Sequence variants of a minibinder against a molybdopterin-binding domain protein

The target is an oxidoreductase molybdopterin binding domain-containing protein from Thermoactinomycetaceae, and the sequence used here may be just one domain of it.

Target sequence: MGDDEMIIQIKGDTNFTINIDPGVWIFDERRFPIEPNSLGMALRPFLLNAEPKEDVHTALIHRRDGEKISLSYEEILDSYLCFAIDGKPLSEKQGGPALLYLRNQDHDQPIDSIQTIEMISS

Starting binder, 64 residues: SKDEMEQIVKDILSQYFDEFAVFQGRNFLNVAVKDKNGQIVLFLVGYDREIGIASLLRTIKWIQ

In silico complex, binder last:
């Protein structure tokens, strides 16, 4: 798998940029099972570590194909990433490197192929 | 050991960055580097030597 296919960034109107390699999350005790055979990671600790500025209200999700999806700050804070299926990192065909699930969605369509989470003031 | 992995990571980072810091956590080394634009970039490196070094090198390539 290509190096640029594996890294997800959190950046924008933040004090720090967070580079995430989901492949190391298998060793993170905060990981949790997602039925039937997947692993998840809550985004809140990583988002807070970036230290978003006080006036951040929006997260712009950049997919690897160039599509951009706007979420509220509240939605992204309560979200999680699926980063492993069958004990393995996600392939490009599976929507890798991770699938973003929102807590309050009415359907099972995650945002896939995530490259960047851009925190935006306003 | 955590100390040994920390030293390995510092040695590798010194080849690519003028400014960096490494702090031990329970499951990961916490790394901060300053990129070419002066932005502080944070990431984790696992203690498993093979997987941790591979992840570190992958992350460095992305930042460069």
């Amino acid at each position: 798998m290509g190096d640029d296919e594996m890294i997800i960034q959190i950046k924008g109107d933040t004090n720090f940029t967070i580079n995430i390699d989901p492949g190391v999350w298998i060793f993170d005790e905060r990981r949790f099972p997602i039925e039937p055979n997947s692993l998840g990671m809550a985004l809140r600790p990583f988002l807070l570590n970036a230290e978003p500025k006080e006036d951040v209200h929006t997260a712009l999700i950049h997919r690897r194909d160039g599509e951009k999806i706007s979420l509220s700050y509240e939605e992204i804070l309560d979200s999680y990433l699926c980063f492993a299926i069958d004990g393995k990192p996600l392939s490009e065909k599976q929507g890798g490197p991770a699938l973003l699930y929102l807590r309050n969605q009415d359907h099972d369509q995650p945002i896939d192929s995530i490259q960047t989470i851009e925190m935006i003031s306003s | 050991s955590k100390d040994e992995m920390e030293q390995i990571v510092k040695d590798i980072l010194s080849q690519y960055f003028d400014e960096f810091a490494v702090f031990q956590g329970r499951n990961f080394l916490n790394v901060a580097v300053k990129d070419k634009n002066g932005q502080i970039v944070l990431f984790l490196v696992g203690y498993d030597r093979e997987i941790g070094i591979a992840s570190l090198l992958r992350t460095i390539k992305w930042i460069q």

The site on the target centers on a strand running from T17 to N19, flanked by F16 and D21. It also takes in a patch formed by V24, F27, D28 and E29, and a stretch from D3 to Q9. The binder meets these with its third strand, its loops and its second helix.

All structures and outcomes here are computed rather than measured, with each mutation's effect inferred from a predicted complex. Each design is built on the current lead, initially the starting binder, and compared with it. Mutations always refer to the binder.

1. S55Y replaces a serine in the second helix that hydrogen-bonds to target D21. The mutation is likely a major setback for predicted binding. No reliable complex emerges, so the new contacts are unknown. A tyrosine ring may simply be too large for a place where a short side chain already reaches its partner.

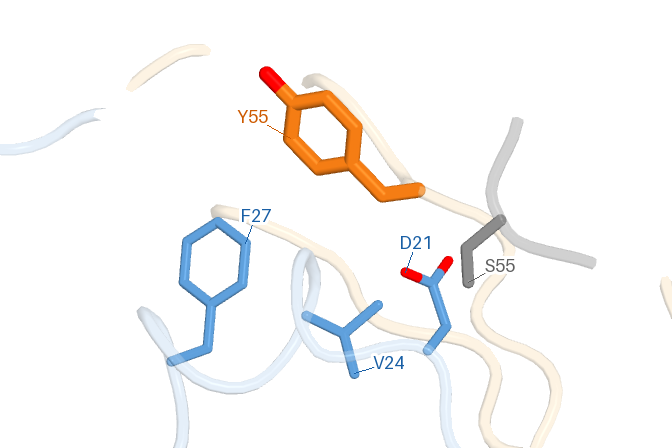
S55Y laid onto the lead's pose near target D21, V24 and F27, with the old side chain gray, the new one orange and target residues blue. Each close-up shows one of several predicted models, with close polar atoms joined by dashes; the text follows the consensus of the predictions, so the two can differ.

2. F28I+I40L+I51Y+R58Y spans the interface. In the lead, loop residue F28 rests on target V24, F27 and D28, while strand residue I40 touches target F16 and pairs with the backbone of T17. On the helix, I51 meets target F27, and R58 lies against target D3 and M6 while forming a salt bridge with D21. Here's what the combination does to this binder: it sharply lowers predicted affinity. The binder cannot be placed with confidence. Removing the salt bridge could contribute, but no single mutation can be blamed.

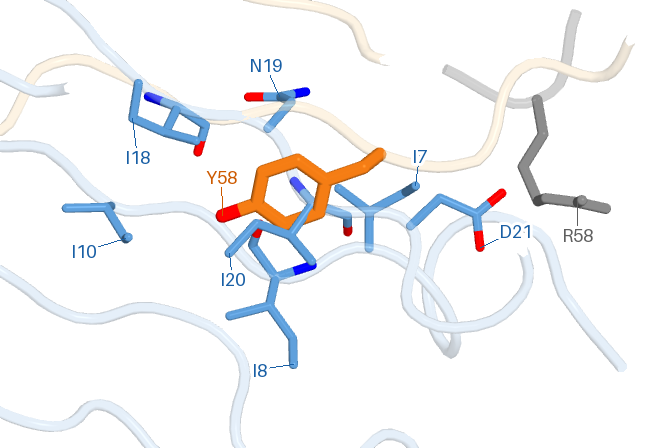
R58Y laid onto the lead's pose, with target residues including I7, N19 and D21.

3. L42M alters a third-strand leucine whose side chain sits against target F16 and I18 and whose backbone hydrogen-bonds to target T17 and N19. What happens to predicted binding is that it goes down. Methionine keeps the same partners, so the contacts do not explain the drop. Its more flexible chain may cost more to hold in place.

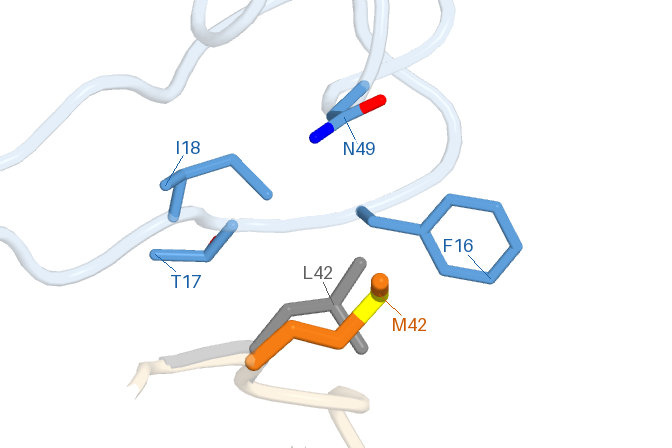
L42M beside target F16, T17, I18 and N49.

4. I51E puts an acid where the second helix leans on target F27. Note that I51E is expected to weaken the complex. The glutamate finds no lasting contact with the target, probably because a carboxylate prefers water to the aromatic surface that isoleucine covers.

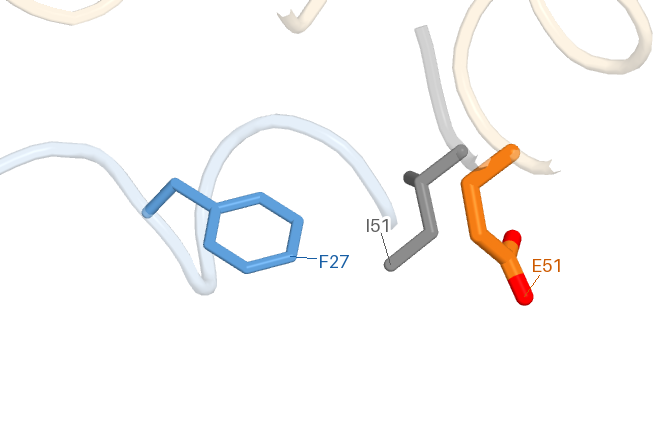
I51E beside target F27.

5. F28H+Q39Y+S55I+T59L changes the ring that covers target V24, F27 and D28 and the serine that bonds to target D21. It also changes strand residue Q39, which grazes target N15, F16 and T17, and helix residue T59, which skims target I7, N19 and D21. In the prediction, this variant behaves as a severely compromised binder, with no dependable bound arrangement. Like design 1, it gives up S55, though the other mutations could matter as much.

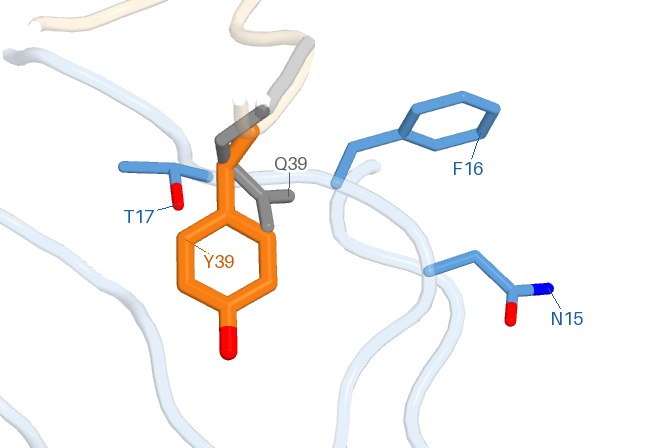
Q39Y laid onto the lead's pose near target N15, F16 and T17.

6. L42E introduces a charge where leucine lies against target F16 and I18. The variant's computed binding falls far below that of the current lead, and its position on the target is uncertain. Burying a carboxylate against nonpolar side chains would strip away its water with little in return, which plausibly accounts for the loss.

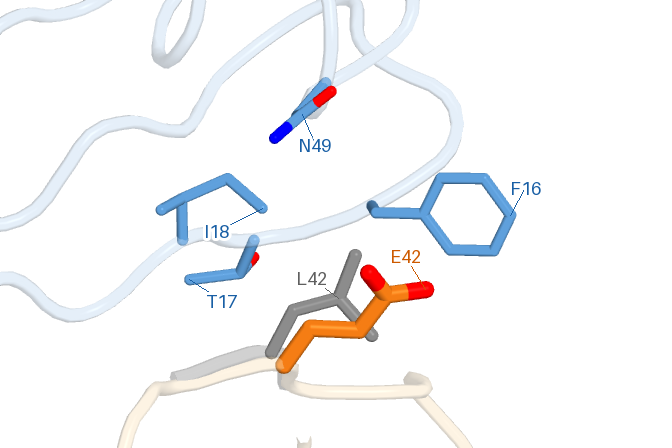
L42E with target F16, T17, I18 and N49.

7. L42F offers target F16 and I18 an aromatic ring in place of the same leucine. This is likely a setback for predicted affinity. Phenylalanine still touches both residues and keeps the backbone bonds to target T17 and N19, so no missing contact explains it. The broad, flat ring may fit less comfortably than a branched chain.

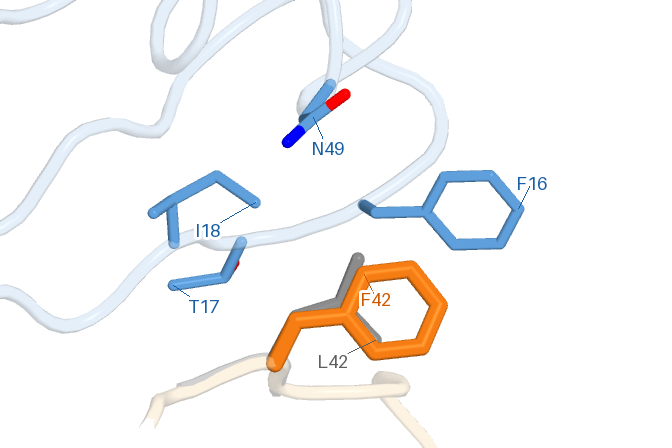
L42F with target F16, T17, I18 and N49.

8. R26Y+L42F+F43L+I51L repeats that swap beside target F16 and I18. It also replaces loop residue R26, which forms a salt bridge with target E29, strand residue F43, which covers target N19, and I51, which meets target F27. Here's what the set does: it lowers modelled affinity. The binder's F42 and L51 retain their partners, but Y26 only brushes target E29, L43 only brushes target N19, and the unchanged V41 also slips off that asparagine. Since L42F is unfavorable alone, the cost of the others is unclear.

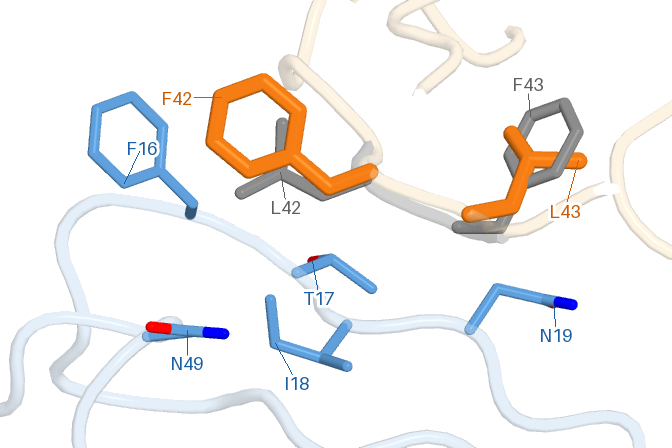
L42F and F43L near target F16, T17, I18, N19 and N49.

9. V41L lengthens a third-strand side chain that lies across target T17 and N19. What happens to computed binding is that it falls. Leucine keeps the contact with target T17 but loses N19. That loss may be the cause, and leucine also has a weaker preference for strands than valine does.

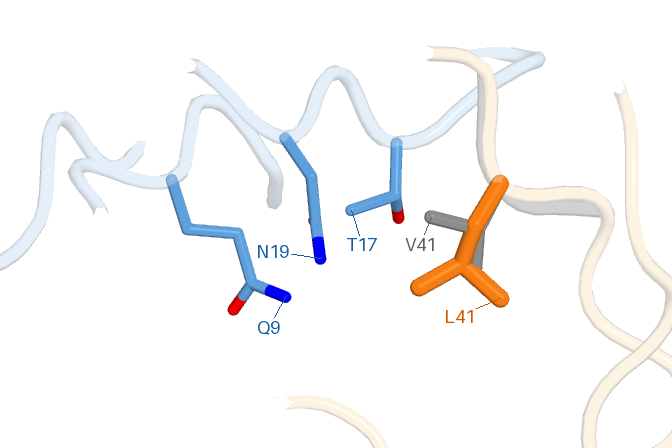
V41L near target Q9, T17 and N19.

10. L42Y places a ring with a hydroxyl where leucine meets target F16 and I18. Note that this is expected to loosen the complex. The backbone pairing and the contact with target I18 survive, but the packing against F16 is gone. Tyrosine seems too long, or too polar at its tip, to sit as leucine does.

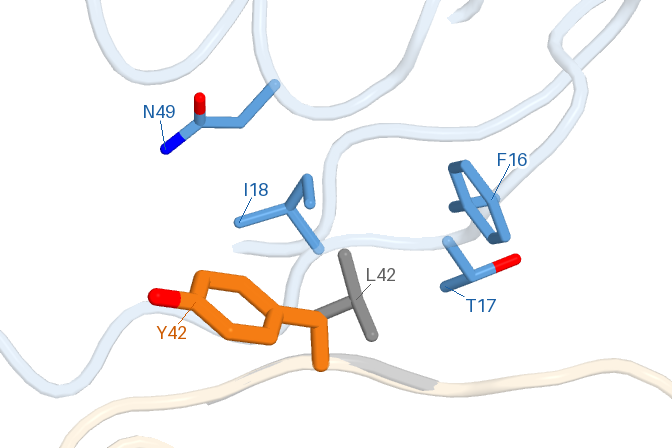
L42Y with target F16, T17, I18 and N49.

11. L44R changes a third-strand leucine that only grazes target F46. The variant is modelled as a badly compromised binder, and no trustworthy pose is found. So light a contact does not explain so large an effect. Arginine may bring charge into a nonpolar space or disturb the binder's own fold.

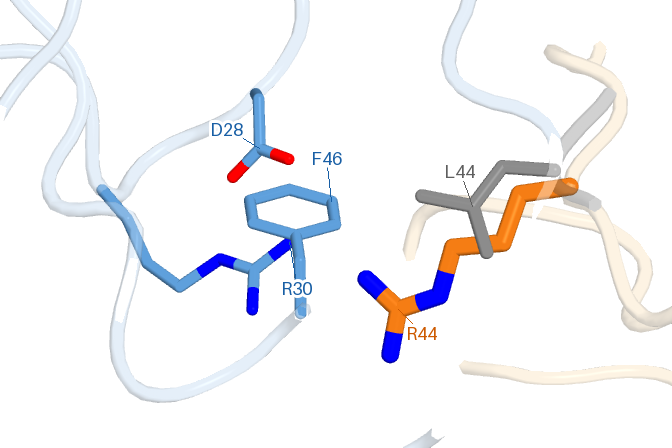
L44R near target D28, R30 and F46.

12. L42P substitutes proline for the leucine that touches target F16 and I18 and pairs with the backbone of T17 and N19. In predicted binding, the variant greatly underperforms the current lead, and it has no well-defined place on the target. Proline lacks an amide hydrogen and restricts the backbone, so it probably breaks the pairing between the strands.

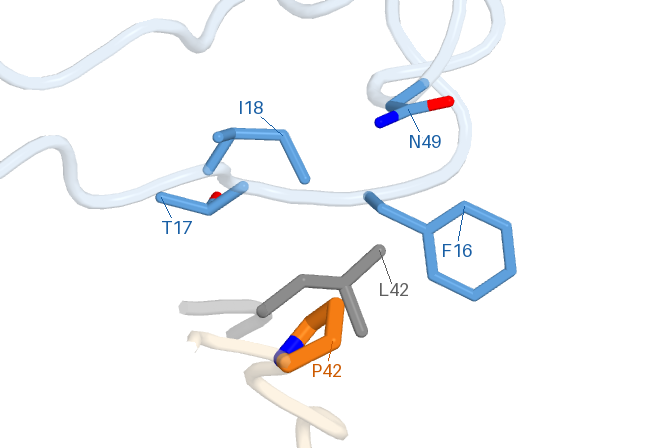
L42P with target F16, T17, I18 and N49.

13. L42S shrinks the side chain facing target F16 and I18 to a small polar one. It is likely a large setback for modelled binding, and no convincing complex forms. Serine can still make backbone hydrogen bonds, which suggests that strand pairing here also needs nonpolar cover from the side chain.

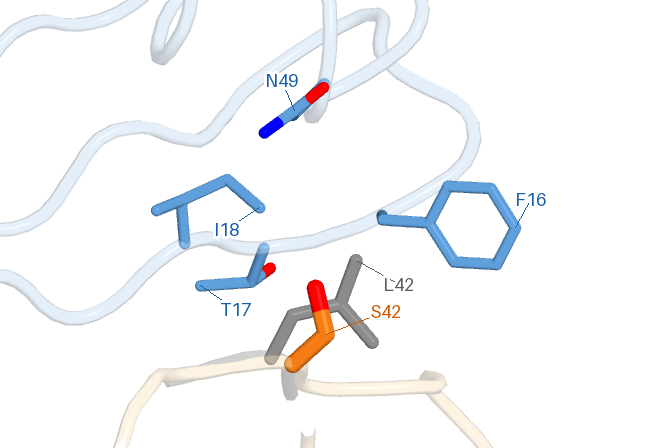
L42S with target F16, T17, I18 and N49.

14. F28Y adds a hydroxyl to the loop ring that rests on target V24, F27 and D28. Here's what F28Y does to this binder: it reduces expected affinity. Tyrosine touches and hydrogen-bonds to target D28 but leaves V24 and F27, and binder N27 loses target E29. One reading is that a polar tip suits this partly nonpolar patch poorly, even when it finds a hydrogen bond.

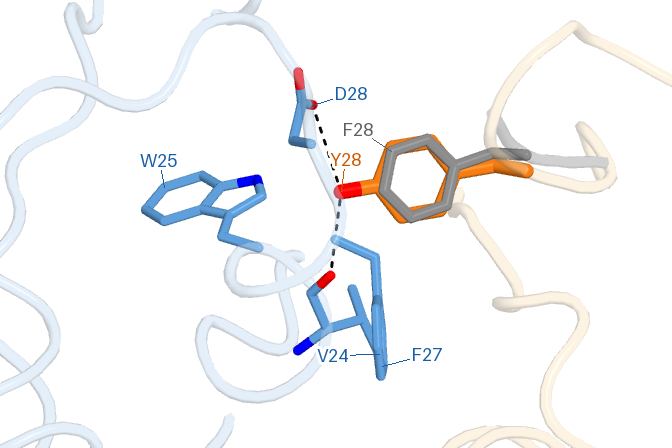
F28Y near target V24, W25, F27 and D28.

15. N27Y+I40L+F43S+R58V changes the loop contact with target E29, the strand contacts with target F16 and N19, and the arginine that reaches target D3, M6 and D21. What happens to predicted binding is that it drops steeply. Y27 spreads over target D28, E29 and R30, and L40 keeps its partners. S43 hardly reaches target N19, and V58 touches target D3 and I7 with no salt bridge. Elsewhere, binder F28 trades target F27 and D28 for F46, binder L44 gains target I18 and F46, and binder V41 loses target N19. The added packing apparently cannot make up for the losses, although their separate costs are unknown.

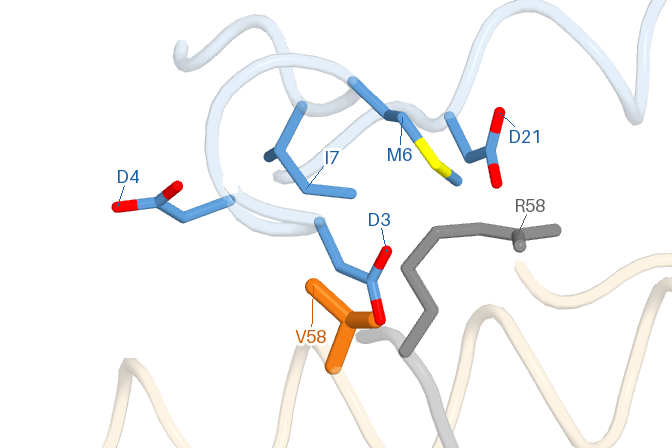
R58V near target D3, D4, M6, I7 and D21.

16. W62N replaces a bulky tryptophan near the end of the second helix, where it lies against target D4, I7 and Q9. Note that W62N is expected to strengthen the complex greatly, and this design becomes the current lead. Asparagine keeps the contact with target I7 and hydrogen-bonds to target Q9 and N19. A smaller side chain probably fits this corner more easily, and the polar bonds may help.

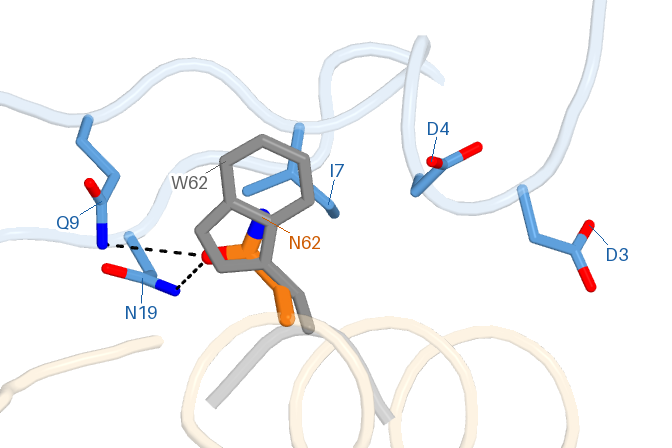
W62N near target D3, D4, I7, Q9 and N19.

17. F28L, made on top of W62N, exchanges the ring on target V24, F27 and D28 for a smaller nonpolar side chain. The variant behaves as an improved binder in the prediction and takes over as the current lead. Of those partners, leucine keeps only target D28, while binder L44 settles onto target F46. Binder N27 loses target E29, binder D48 loses target F27, and N62 loses its bond to target Q9. These contacts do not readily explain the gain, though leucine, unlike tyrosine, adds no polar group to the patch.

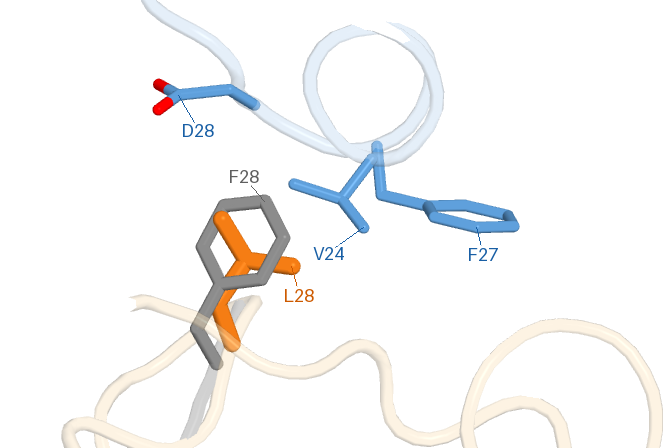
F28L near target V24, F27 and D28.

18. L28F+V41H+G46P+N62V returns phenylalanine to the position where leucine touches target D28. It also replaces V41, lying on target T17 and N19, loop residue G46, just reaching target V24, and N62, touching target I7 and bonding to N19. The variant's predicted binding outperforms that of the current lead, so all these mutations are carried forward. F28 again covers target V24, F27 and D28, and H41 rests on target T17 while hydrogen-bonding to N19. P46 meets target V24 and F27, and V62 fits against target D4, I7 and Q9. Binder N27 and D48 regain their contacts and Q39 bonds to target T17, while L44 leaves target F46 and R58 loses a salt bridge with target D3. Proline may stiffen its loop and histidine may suit the polar face of the strand, but no mutation can be credited separately.

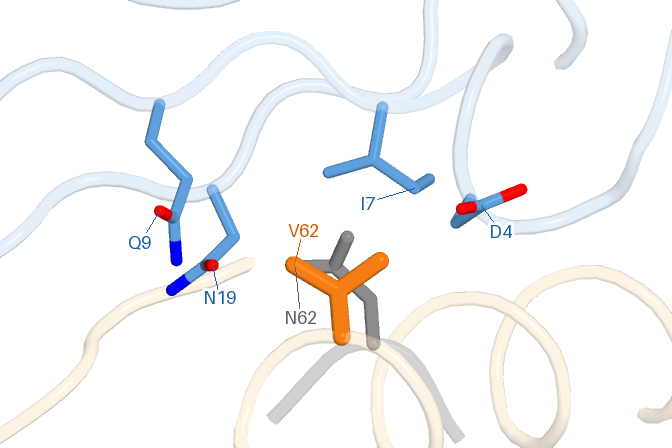
N62V near target D4, I7, Q9 and N19.

19. F43I swaps the third-strand ring lying over target N19 for a branched side chain. For predicted binding it is likely a wash, and the current lead stays. Isoleucine makes only glancing contact with target N19, while binder L42 gains a backbone hydrogen bond to that residue. The changes may offset each other, or the ring may contribute little.

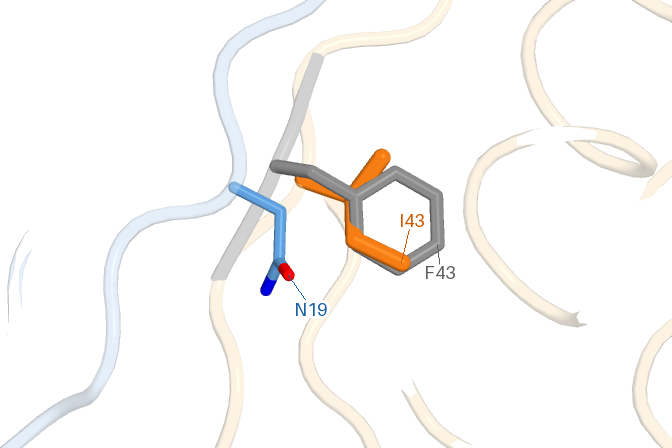
F43I beside target N19.

The best design overall is design 18, which differs from the start by V41H+G46P+W62V. It is predicted to bind far better than the starting binder, and its interface is modelled with confidence.

Final sequence: SKDEMEQIVKDILSQYFDEFAVFQGRNFLNVAVKDKNGQIHLFLVPYDREIGIASLLRTIKVIQ

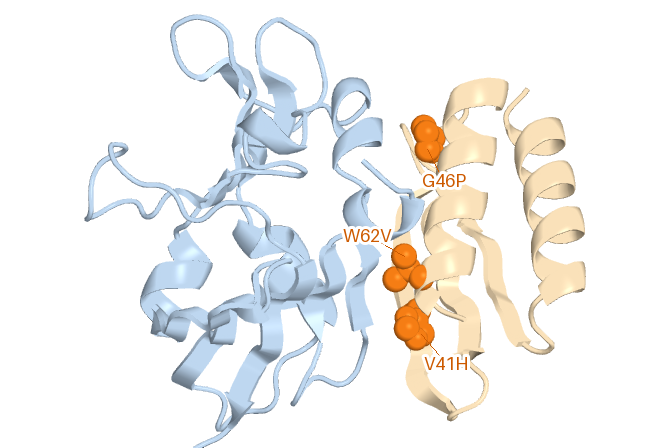
The whole final complex, with the target pale blue, the binder pale orange and the side chains that differ from the start as orange spheres.

The predictions favor a binder that pairs a strand with target T17 and N19 through the backbone of positions 40 and 42, while covering target F16 and I18 with nonpolar side chains. Leucine is the best residue tried at 42. Methionine and aromatic rings fare worse there, and glutamate, serine and proline far worse. Binder position 41 appears to need contact with target N19, as valine or histidine provides, whereas 43 accepts either phenylalanine or isoleucine.

Around target V24 and F27, the predictions favor nonpolar binder residues: phenylalanine or leucine at 28, isoleucine at 51 and, though tested only in combination, proline at 46. On the second helix they favor a compact residue such as asparagine or valine at 62, and keeping S55 and R58 directed at target D21, although R58 is never changed alone. The choices to avoid are tryptophan at 62, tyrosine at 28 or 55, and charged side chains like those tried at the nonpolar positions 42, 44 and 51.